# Nanobody design against archaeal translation initiation factor 1A

The target is translation initiation factor 1A from a Thermoprotei archaeon: MVKQVPEEEKQELRLPSEWEVVGVVTKLLGYDRLEVKCADGHTRIARIPGRFKKKVWFREGDIVLVAPWDFQAKSKADVVWRYSRDEVRELDKMGMLKFLETR

The starting nanobody, numbered sequentially like the target: QVQLQESGGGLVQPGGSLRLSCAASGSTSSPFLMGWYRQAPGKQREQVATILSNGLAYYADSVKGRFTISRDNAKNTVYLQMNSLKPEDTAVYYCNAITTVTPRSYTRSWGQGTQVTVSS

Predicted structure:
Amino acid sequence: MVKQVPEEEKQELRLPSEWEVVGVVTKLLGYDRLEVKCADGHTRIARIPGRFKKKVWFREGDIVLVAPWDFQAKSKADVVWRYSRDEVRELDKMGMLKFLETR
Amino acid sequence: QVQLQESGGGLVQPGGSLRLSCAASGSTSSPFLMGWYRQAPGKQREQVATILSNGLAYYADSVKGRFTISRDNAKNTVYLQMNSLKPEDTAVYYCNAITTVTPRSYTRSWGQGTQVTVSS
């Protein structure tokens, strides 16, 4: 019996790199800045890069990926990604959203 | 591609301890995420503890303070130290790993499971 090998099934989700961290938007601060409570326990002021302006609207409760700055890494970050509802569901299945349950 | 082998399960009395181990093979780099799930008869599989390659760990509320997850990236092995075990911890415990394929893609692998039974 010859089994035809299917094309590789690809599961797509932007996962954090070594220096990136998942967080939740807790406040909209104006001037393209967000307050983000992050999974590593730090709350950061995250800058919204220009590539998101005009295309992405951030709201409190959004799950985002941030990249802490090299300097002031515990308090400052750039927004890298905003997760869709489906992507949030996948992060949840991985156990990566448990930080939302604790303060 | 990635194969997961659990060990360390068994029968223990309430209040006892067990340490589960899970080794990943078939990959040259550390998995992005390793973790433990469990499934009791008649229940859905639930997340127990998860740890990222950078050491950031997450726990289900039901096990916080009793269970500790750790990993050895050099051995691609994850551990679950289970203390103060209760009968409700009785389940098959499954190891899980997430390995990145490209910057935006991953695969998920599961072990075969190891039985933990907490009984008087």
């Amino acid at each position: 019996m010859v089994k035809q090998v299917p094309e590789e099934e690809k599961q797509e989700l932007r996962l954090p790199s070594e220096w990136e961290v998942v967080g939740v938007v807790t406040k909209l601060l104006g001037y393209d800045r967000l307050e983000v409570k992050c999974a590593d326990g730090h709350t950061r002021i995250a800058r919204i890069p220009g590539r998101f302006k005009k295309k992405v609207w951030f709201r409190e409760g959004d799950i985002v990926l941030v990249a802490p700055w090299d300097f002031q890494a515990k308090s400052k970050a750039d927004v890298v990604w905003r997760y869709s509802r489906d992507e949030v569901r996948e992060l949840d299945k991985m156990g990566m959203l448990k930080f939302l349950e604790t303060r | 591609q990635v194969q997961l082998q659990e060990s360390g399960g068994g029968l223990v009395q309430p209040g006892g301890s067990l340490r589960l181990s899970c080794a990943a093979s078939g990959s040259t780099s550390s998995p992005f995420l390793m973790g433990w799930y469990r499934q009791a008869p008649g229940k859905q599989r639930e997340q127990v503890a998860t740890i990222l390659s950078n050491g950031l760990a997450y726990y289900a509320d039901s096990v916080k303070g009793r269970f500790t997850i750790s990993r050895d990236n050099a051995k691609n092995t994850v551990y679950l130290q289970m203390n103060s075990l209760k009968p409700e911890d009785t389940a098959v415990y499954y190891c899980n790993a997430i390995t990145t394929v490209t910057p935006r893609s991953y695969t998920r692998s599961w072990g075969q499971g190891t039985q933990v039974t907490v009984s008087s």

All structures and binding effects here are computed and would need confirming by experiment.

Round 1. Y58F changes a CDR2 tyrosine lying against the target's Ala39, Met96 and Lys98, and S105Q changes a CDR3 serine resting on its Lys10. Judged against the starting design, the variant's predicted hold is firmer, and both mutations are kept. Phe58 adds the target's Gly95, while Gln105 leaves Lys10 and hydrogen-bonds to Glu12. Dropping the hydroxyl may suit a largely nonpolar patch, and the longer amide may help by reaching the acid.

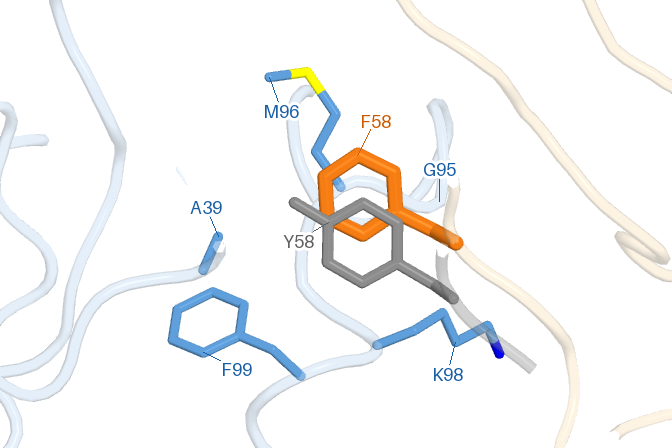
Y58F beside the target's Ala39, Gly95, Met96 and Lys98, with the old side chain gray, the new one orange and target residues blue. Each close-up shows one of several predicted models, with close polar atoms joined by dashes; the text follows the consensus of the predictions, so the two can differ.

Round 2. Q105G removes the side chain bonded to the target's Glu12, and R108D replaces a CDR3 arginine grazing its Glu8, Lys93 and Met94. Checked computationally, the pair looks like a downgrade from the best design so far. Gly105 only brushes Glu12, Asp108 finds no lasting partner, and the binder's Tyr106 loses its backbone bond to Gln11. Glycine may loosen the loop, and aspartate may be repelled by nearby target glutamates.

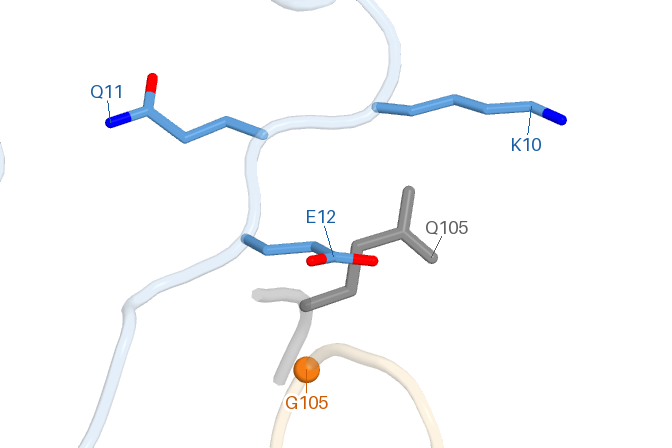
Q105G with the target's Lys10, Gln11 and Glu12.

Round 3. In CDR3, T107I replaces a threonine touching the target's Lys10, and R108S shortens the loosely engaged arginine. Against the best design so far, the pair likely wins on binding and is carried forward. Ile107 covers both Glu8 and Lys10, plausibly along their aliphatic stems, while Ser108 just skims Glu8. The added packing may outweigh a lost hydrogen bond from the binder's Tyr106 to Glu90.

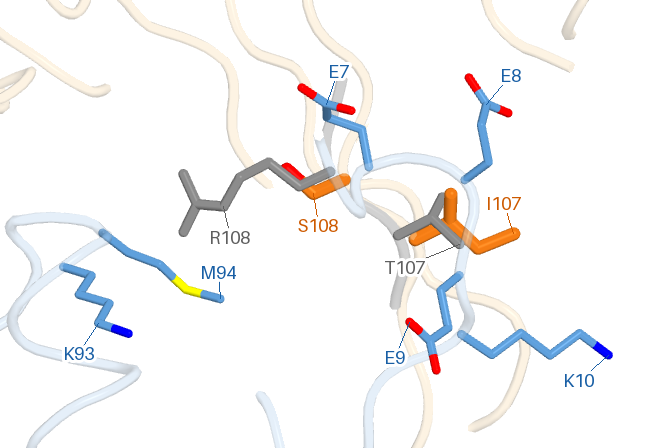
T107I and R108S near the target's Glu8, Lys10, Lys93 and Met94.

Round 4. Y59T alters a CDR2 tyrosine that hardly reaches the target's Lys98. R104L replaces a CDR3 arginine that bonds backbone to backbone with the target's Leu13, lies against Trp81 and sits near the like-charged Arg14. Together they sharply lower predicted affinity. Leu104 keeps Leu13 and Trp81 and packs against Arg14, but Thr59 has no stable contact and the binder's Thr50 loses its bond to the Met94 backbone. Removing the like charge brings no net benefit in this pairing.

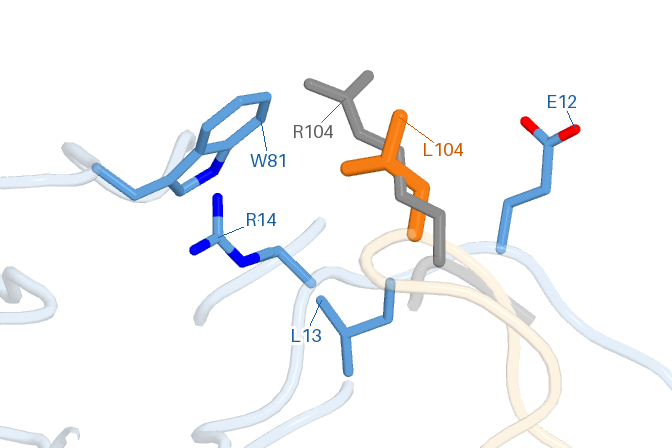
R104L with the target's Leu13, Arg14 and Trp81.

Round 5. F58L removes the ring on the target's Gly95, Met96 and Lys98, and R104P replaces the arginine on its Leu13 and Trp81. With both installed, the nanobody is expected to be a far inferior binder. Leu58 retains only Met96. Pro104 keeps the backbone bond but trades Trp81 for Glu12, and the binder's Thr50 and Gln105 lose their hydrogen bonds. Both replacements may be too small for the surfaces they inherit.

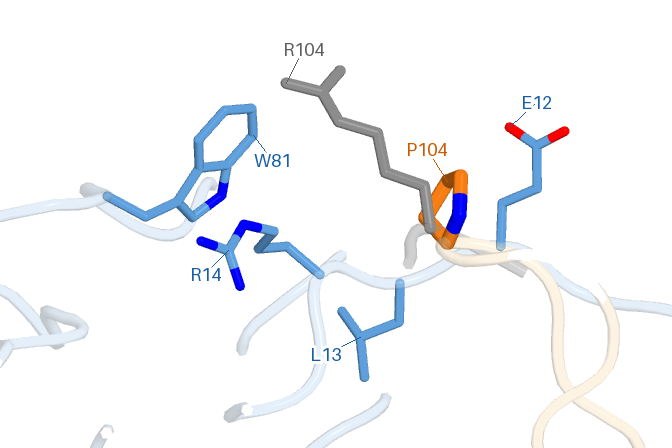
R104P with the target's Glu12, Leu13 and Trp81.

Round 6. I107H changes the isoleucine over the target's Glu8 and Lys10, and S108N changes the serine skimming Glu8. The variant's modelled hold is looser than that of the best design so far. His107 shifts to Glu9 and Lys10, Asn108 stays marginal, and the binder's Gln105 no longer bonds to Glu12. A polar ring may seat this loop less well than a branched aliphatic group.

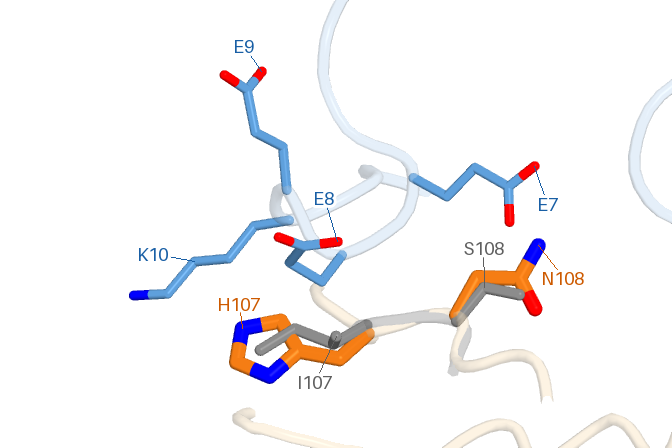
I107H and S108N along the target's Glu7, Glu8, Glu9 and Lys10.

Round 7. F32W enlarges a CDR1 ring lying on the target's Leu15, Pro16 and Met96, while F58D puts an acid in place of the ring on its Gly95, Met96 and Lys98. In the model, this looks like a binding downgrade. Trp32 adds Met94 and a bond to the Pro16 backbone, and Asp58 forms a salt bridge with Lys98. However, the binder's Tyr37, Gln47 and Thr50 lose their contacts with target residues 93 to 95, which probably costs more.

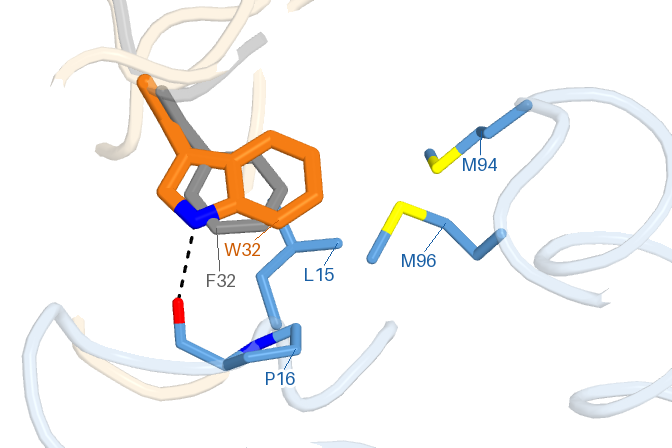
F32W with the target's Leu15, Pro16, Met94 and Met96.

Round 8. Y59W enlarges the tyrosine at the edge of the target's Lys98. Y106A truncates a CDR3 tyrosine that hydrogen-bonds to the target's Gln11 and nestles against Leu13, Leu15 and Met94. The pair likely loses on binding by a wide margin. No reliable bound arrangement emerges, so new contacts cannot be described. Losing a ring that bridges these nonpolar residues is the more plausible cause, though Trp59 could contribute.

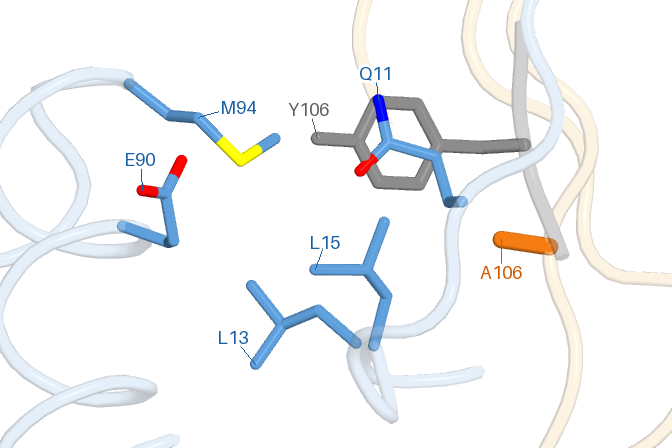
Y106A with the target's Gln11, Leu13, Leu15 and Met94.

Round 9. R104H replaces the arginine on the target's Leu13 and Trp81, and I107W replaces the isoleucine on its Glu8 and Lys10. The effect is a large drop in computed affinity. His104 keeps both partners and packs against Arg14, and Trp107 adds Glu9, but the binder's Gln47 and Val101 come away from Gly95 and Lys10. The rings may displace their neighbors, although the contacts hardly explain so large a loss.

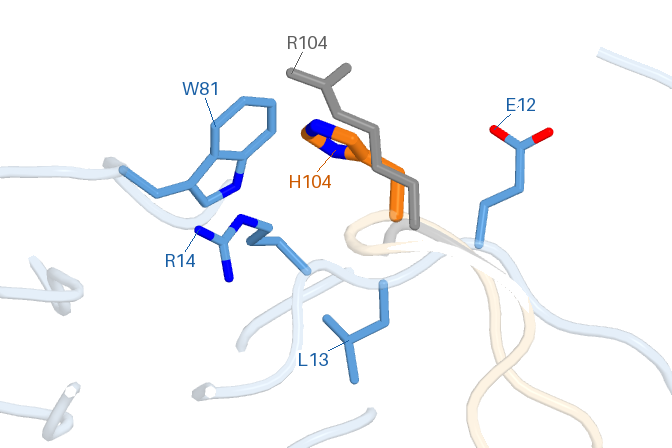
R104H with the target's Leu13, Arg14 and Trp81.

Round 10. Y59R puts a positive charge where tyrosine grazes the target's Lys98, and R104T shortens the side chain on its Trp81. So mutated, the nanobody is predicted to be an inferior binder. Arg59 remains peripheral, and Thr104 keeps only the backbone bond to Leu13. Lost Trp81 packing may contribute, but cannot be the whole story, since the Leu104 and His104 variants retain it and fare worse.

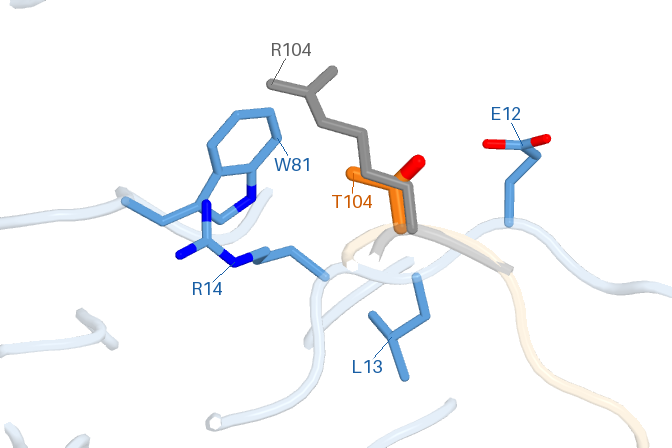
R104T with the target's Leu13 and Trp81.

Round 11. F32Y adds a hydroxyl to the ring on the target's Leu15, Pro16 and Met96, and Q105G removes the amide bonded to its Glu12. Compared with the best design so far, the predicted hold is looser. Tyr32 bonds to the Pro16 backbone but gives up Met96, and Gly105 makes only glancing contacts. Both Gly105 variants lose ground, suggesting that the glutamine is useful.

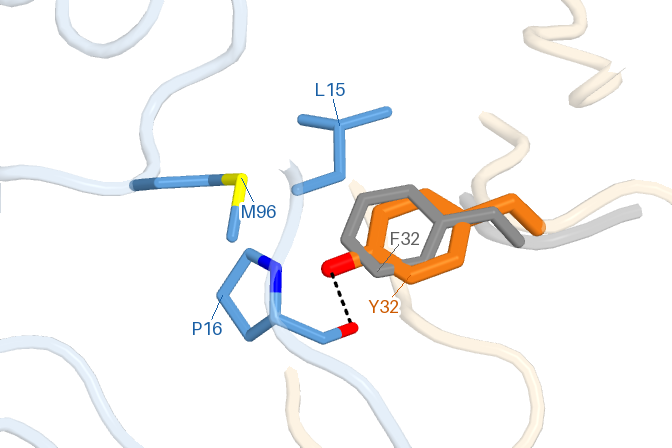
F32Y with the target's Leu15, Pro16 and Met96.

Round 12. F58I replaces the ring over the target's Gly95, Met96 and Lys98, and R104K changes the basic side chain on its Trp81. The calculation points to a downgrade. Lys104 preserves Leu13 and Trp81, but Ile58 misses Met96 and the binder's Thr50 loses Met94, although its Asp61 gains a salt bridge to Lys98. Leucine, aspartate and isoleucine at 58 all coincide with that Thr50 loss, so the ring may help position CDR2.

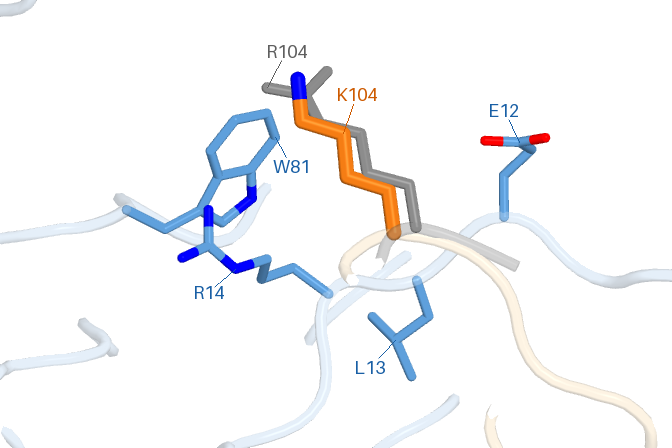
R104K with the target's Leu13, Arg14 and Trp81.

Round 13. T50V removes the CDR2 hydroxyl bonded to the target's Met94 backbone, and S109F enlarges a CDR3 serine with no regular partner. Against the best design so far, the pair likely loses on binding. Val50 touches Gly95, the binder's Gln47 and Phe58 slip off that residue, and Phe109 scarcely reaches Glu7. Valine mimics threonine's shape without its hydrogen bond, so the hydroxyl probably matters.

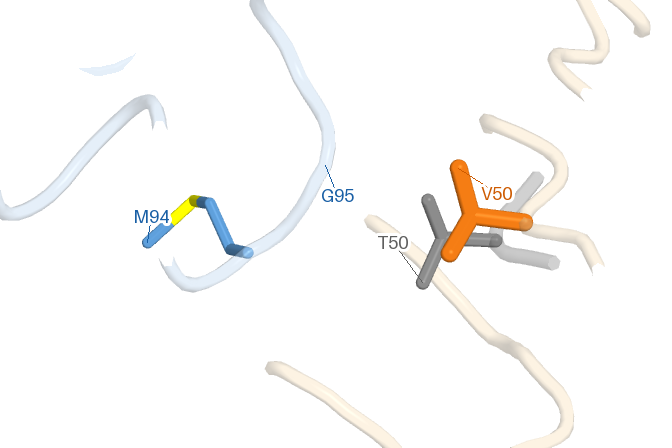
T50V with the target's Met94 and Gly95.

Round 14. L52N makes a CDR2 leucine at the fringe of the target's Met96 polar, and S108D charges the serine near its Glu8. These mutations greatly lower predicted affinity. The model finds no dependable way to dock the variant. Aspartate may again be repelled by the target's acidic stretch, or Leu52 may support CDR2 more than its faint contact suggests.

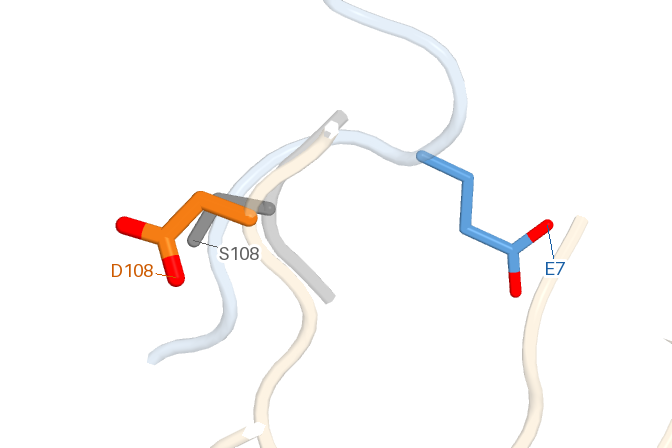
S108D with the target's Glu7.

Round 15. F32R replaces the ring on the target's Leu15, Pro16 and Met96, and P103I replaces a CDR3 proline grazing its Leu13, Arg14 and Leu15. With both installed, the nanobody is expected to be a far superior binder, and becomes the best design so far. Arg32 bonds to the Pro16 backbone and lies against Ser17, while Ile103 packs against Arg14. The binder's Ser53 and Asn54 gain hydrogen bonds to Glu18. The Trp32 and Tyr32 variants also bond to Pro16, so the benefit more likely comes from the Glu18 network or the Ile103 packing.

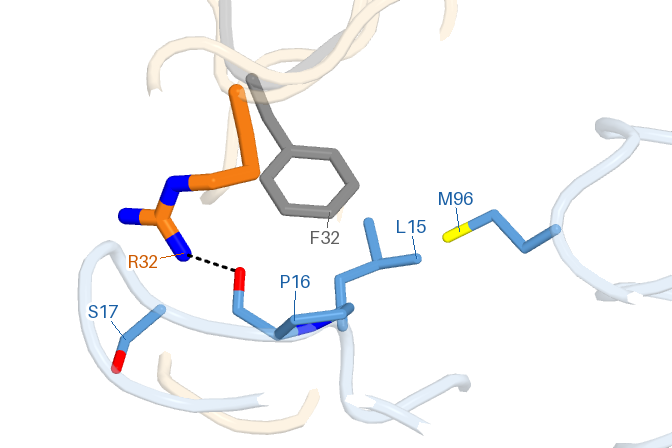
F32R with the target's Leu15, Pro16, Ser17 and Met96.

Round 16. R32K changes the arginine on the target's Pro16 and Ser17, and Y59A trims the tyrosine bordering its Lys98. Judged against the best design so far, the computed hold is looser. Lys32 keeps the Pro16 bond but swaps Ser17 for Leu15, Ala59 stays marginal, and the binder's Ser53 loses Glu18. Arginine's broader head may organize this region better, though every variant lacking Tyr59 also fares poorly.

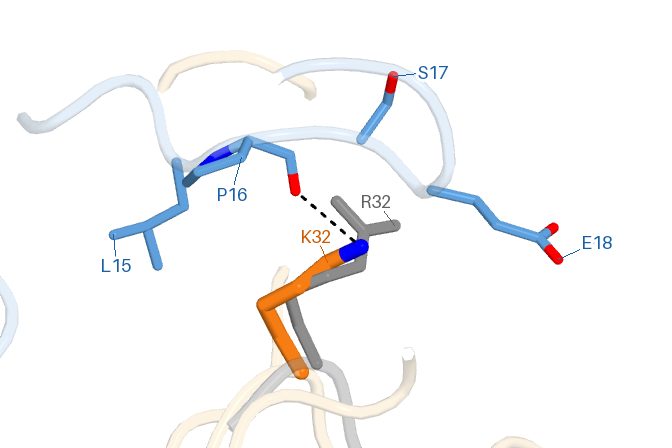
R32K with the target's Leu15, Pro16, Ser17 and Glu18.

Round 17. S53N and N54Y replace the CDR2 residues bonded, respectively, to the side chain and backbone of the target's Glu18. Checked computationally, the pair looks like a wash and is not adopted. Asn53 disengages, while Tyr54 lies against Ser17 and Glu18 and bonds to the Glu20 backbone. The new contacts appear to offset the lost ones.

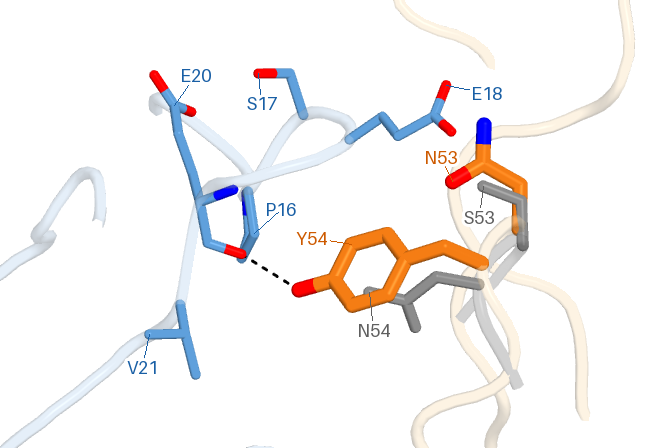
S53N and N54Y with the target's Ser17, Glu18 and Glu20.

The best design overall comes from round 15 and carries F32R, Y58F, P103I, S105Q, T107I and R108S. Its interface is modelled with confidence, and it is predicted to bind far better than the start.

Final sequence: QVQLQESGGGLVQPGGSLRLSCAASGSTSSPRLMGWYRQAPGKQREQVATILSNGLAFYADSVKGRFTISRDNAKNTVYLQMNSLKPEDTAVYYCNAITTVTIRQYISSWGQGTQVTVSS

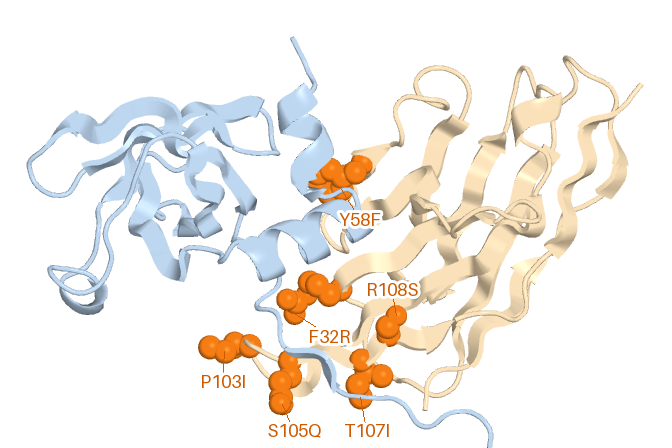
The final complex, with the target pale blue, the binder pale orange and side chains that differ from the start as orange spheres.

Because mutations come in pairs, preferences at single positions remain inferences. Along the target's Glu8 to Leu15, the predictions favor a CDR3 that pairs with the backbone through Arg104 and Tyr106, whose side chains cover Trp81 and the Leu13, Leu15 and Met94 cluster. Around them, they favor a hydrogen-bonding amide at 105 for Glu12 and branched nonpolar residues at 103 and 107.

At the target's Met94 to Lys98, they favor a hydroxyl at binder position 50 and a nonpolar aromatic ring at 58. At its Pro16 to Glu18, they favor arginine at 32, with hydrogen-bonding partners at 53 and 54 that tolerate some change. They disfavor glycine at 105, truncating Tyr106, rings at 107, an acid at 108, and the replacements tried for Arg104 and Tyr59, even though the contacts only partly explain those last two.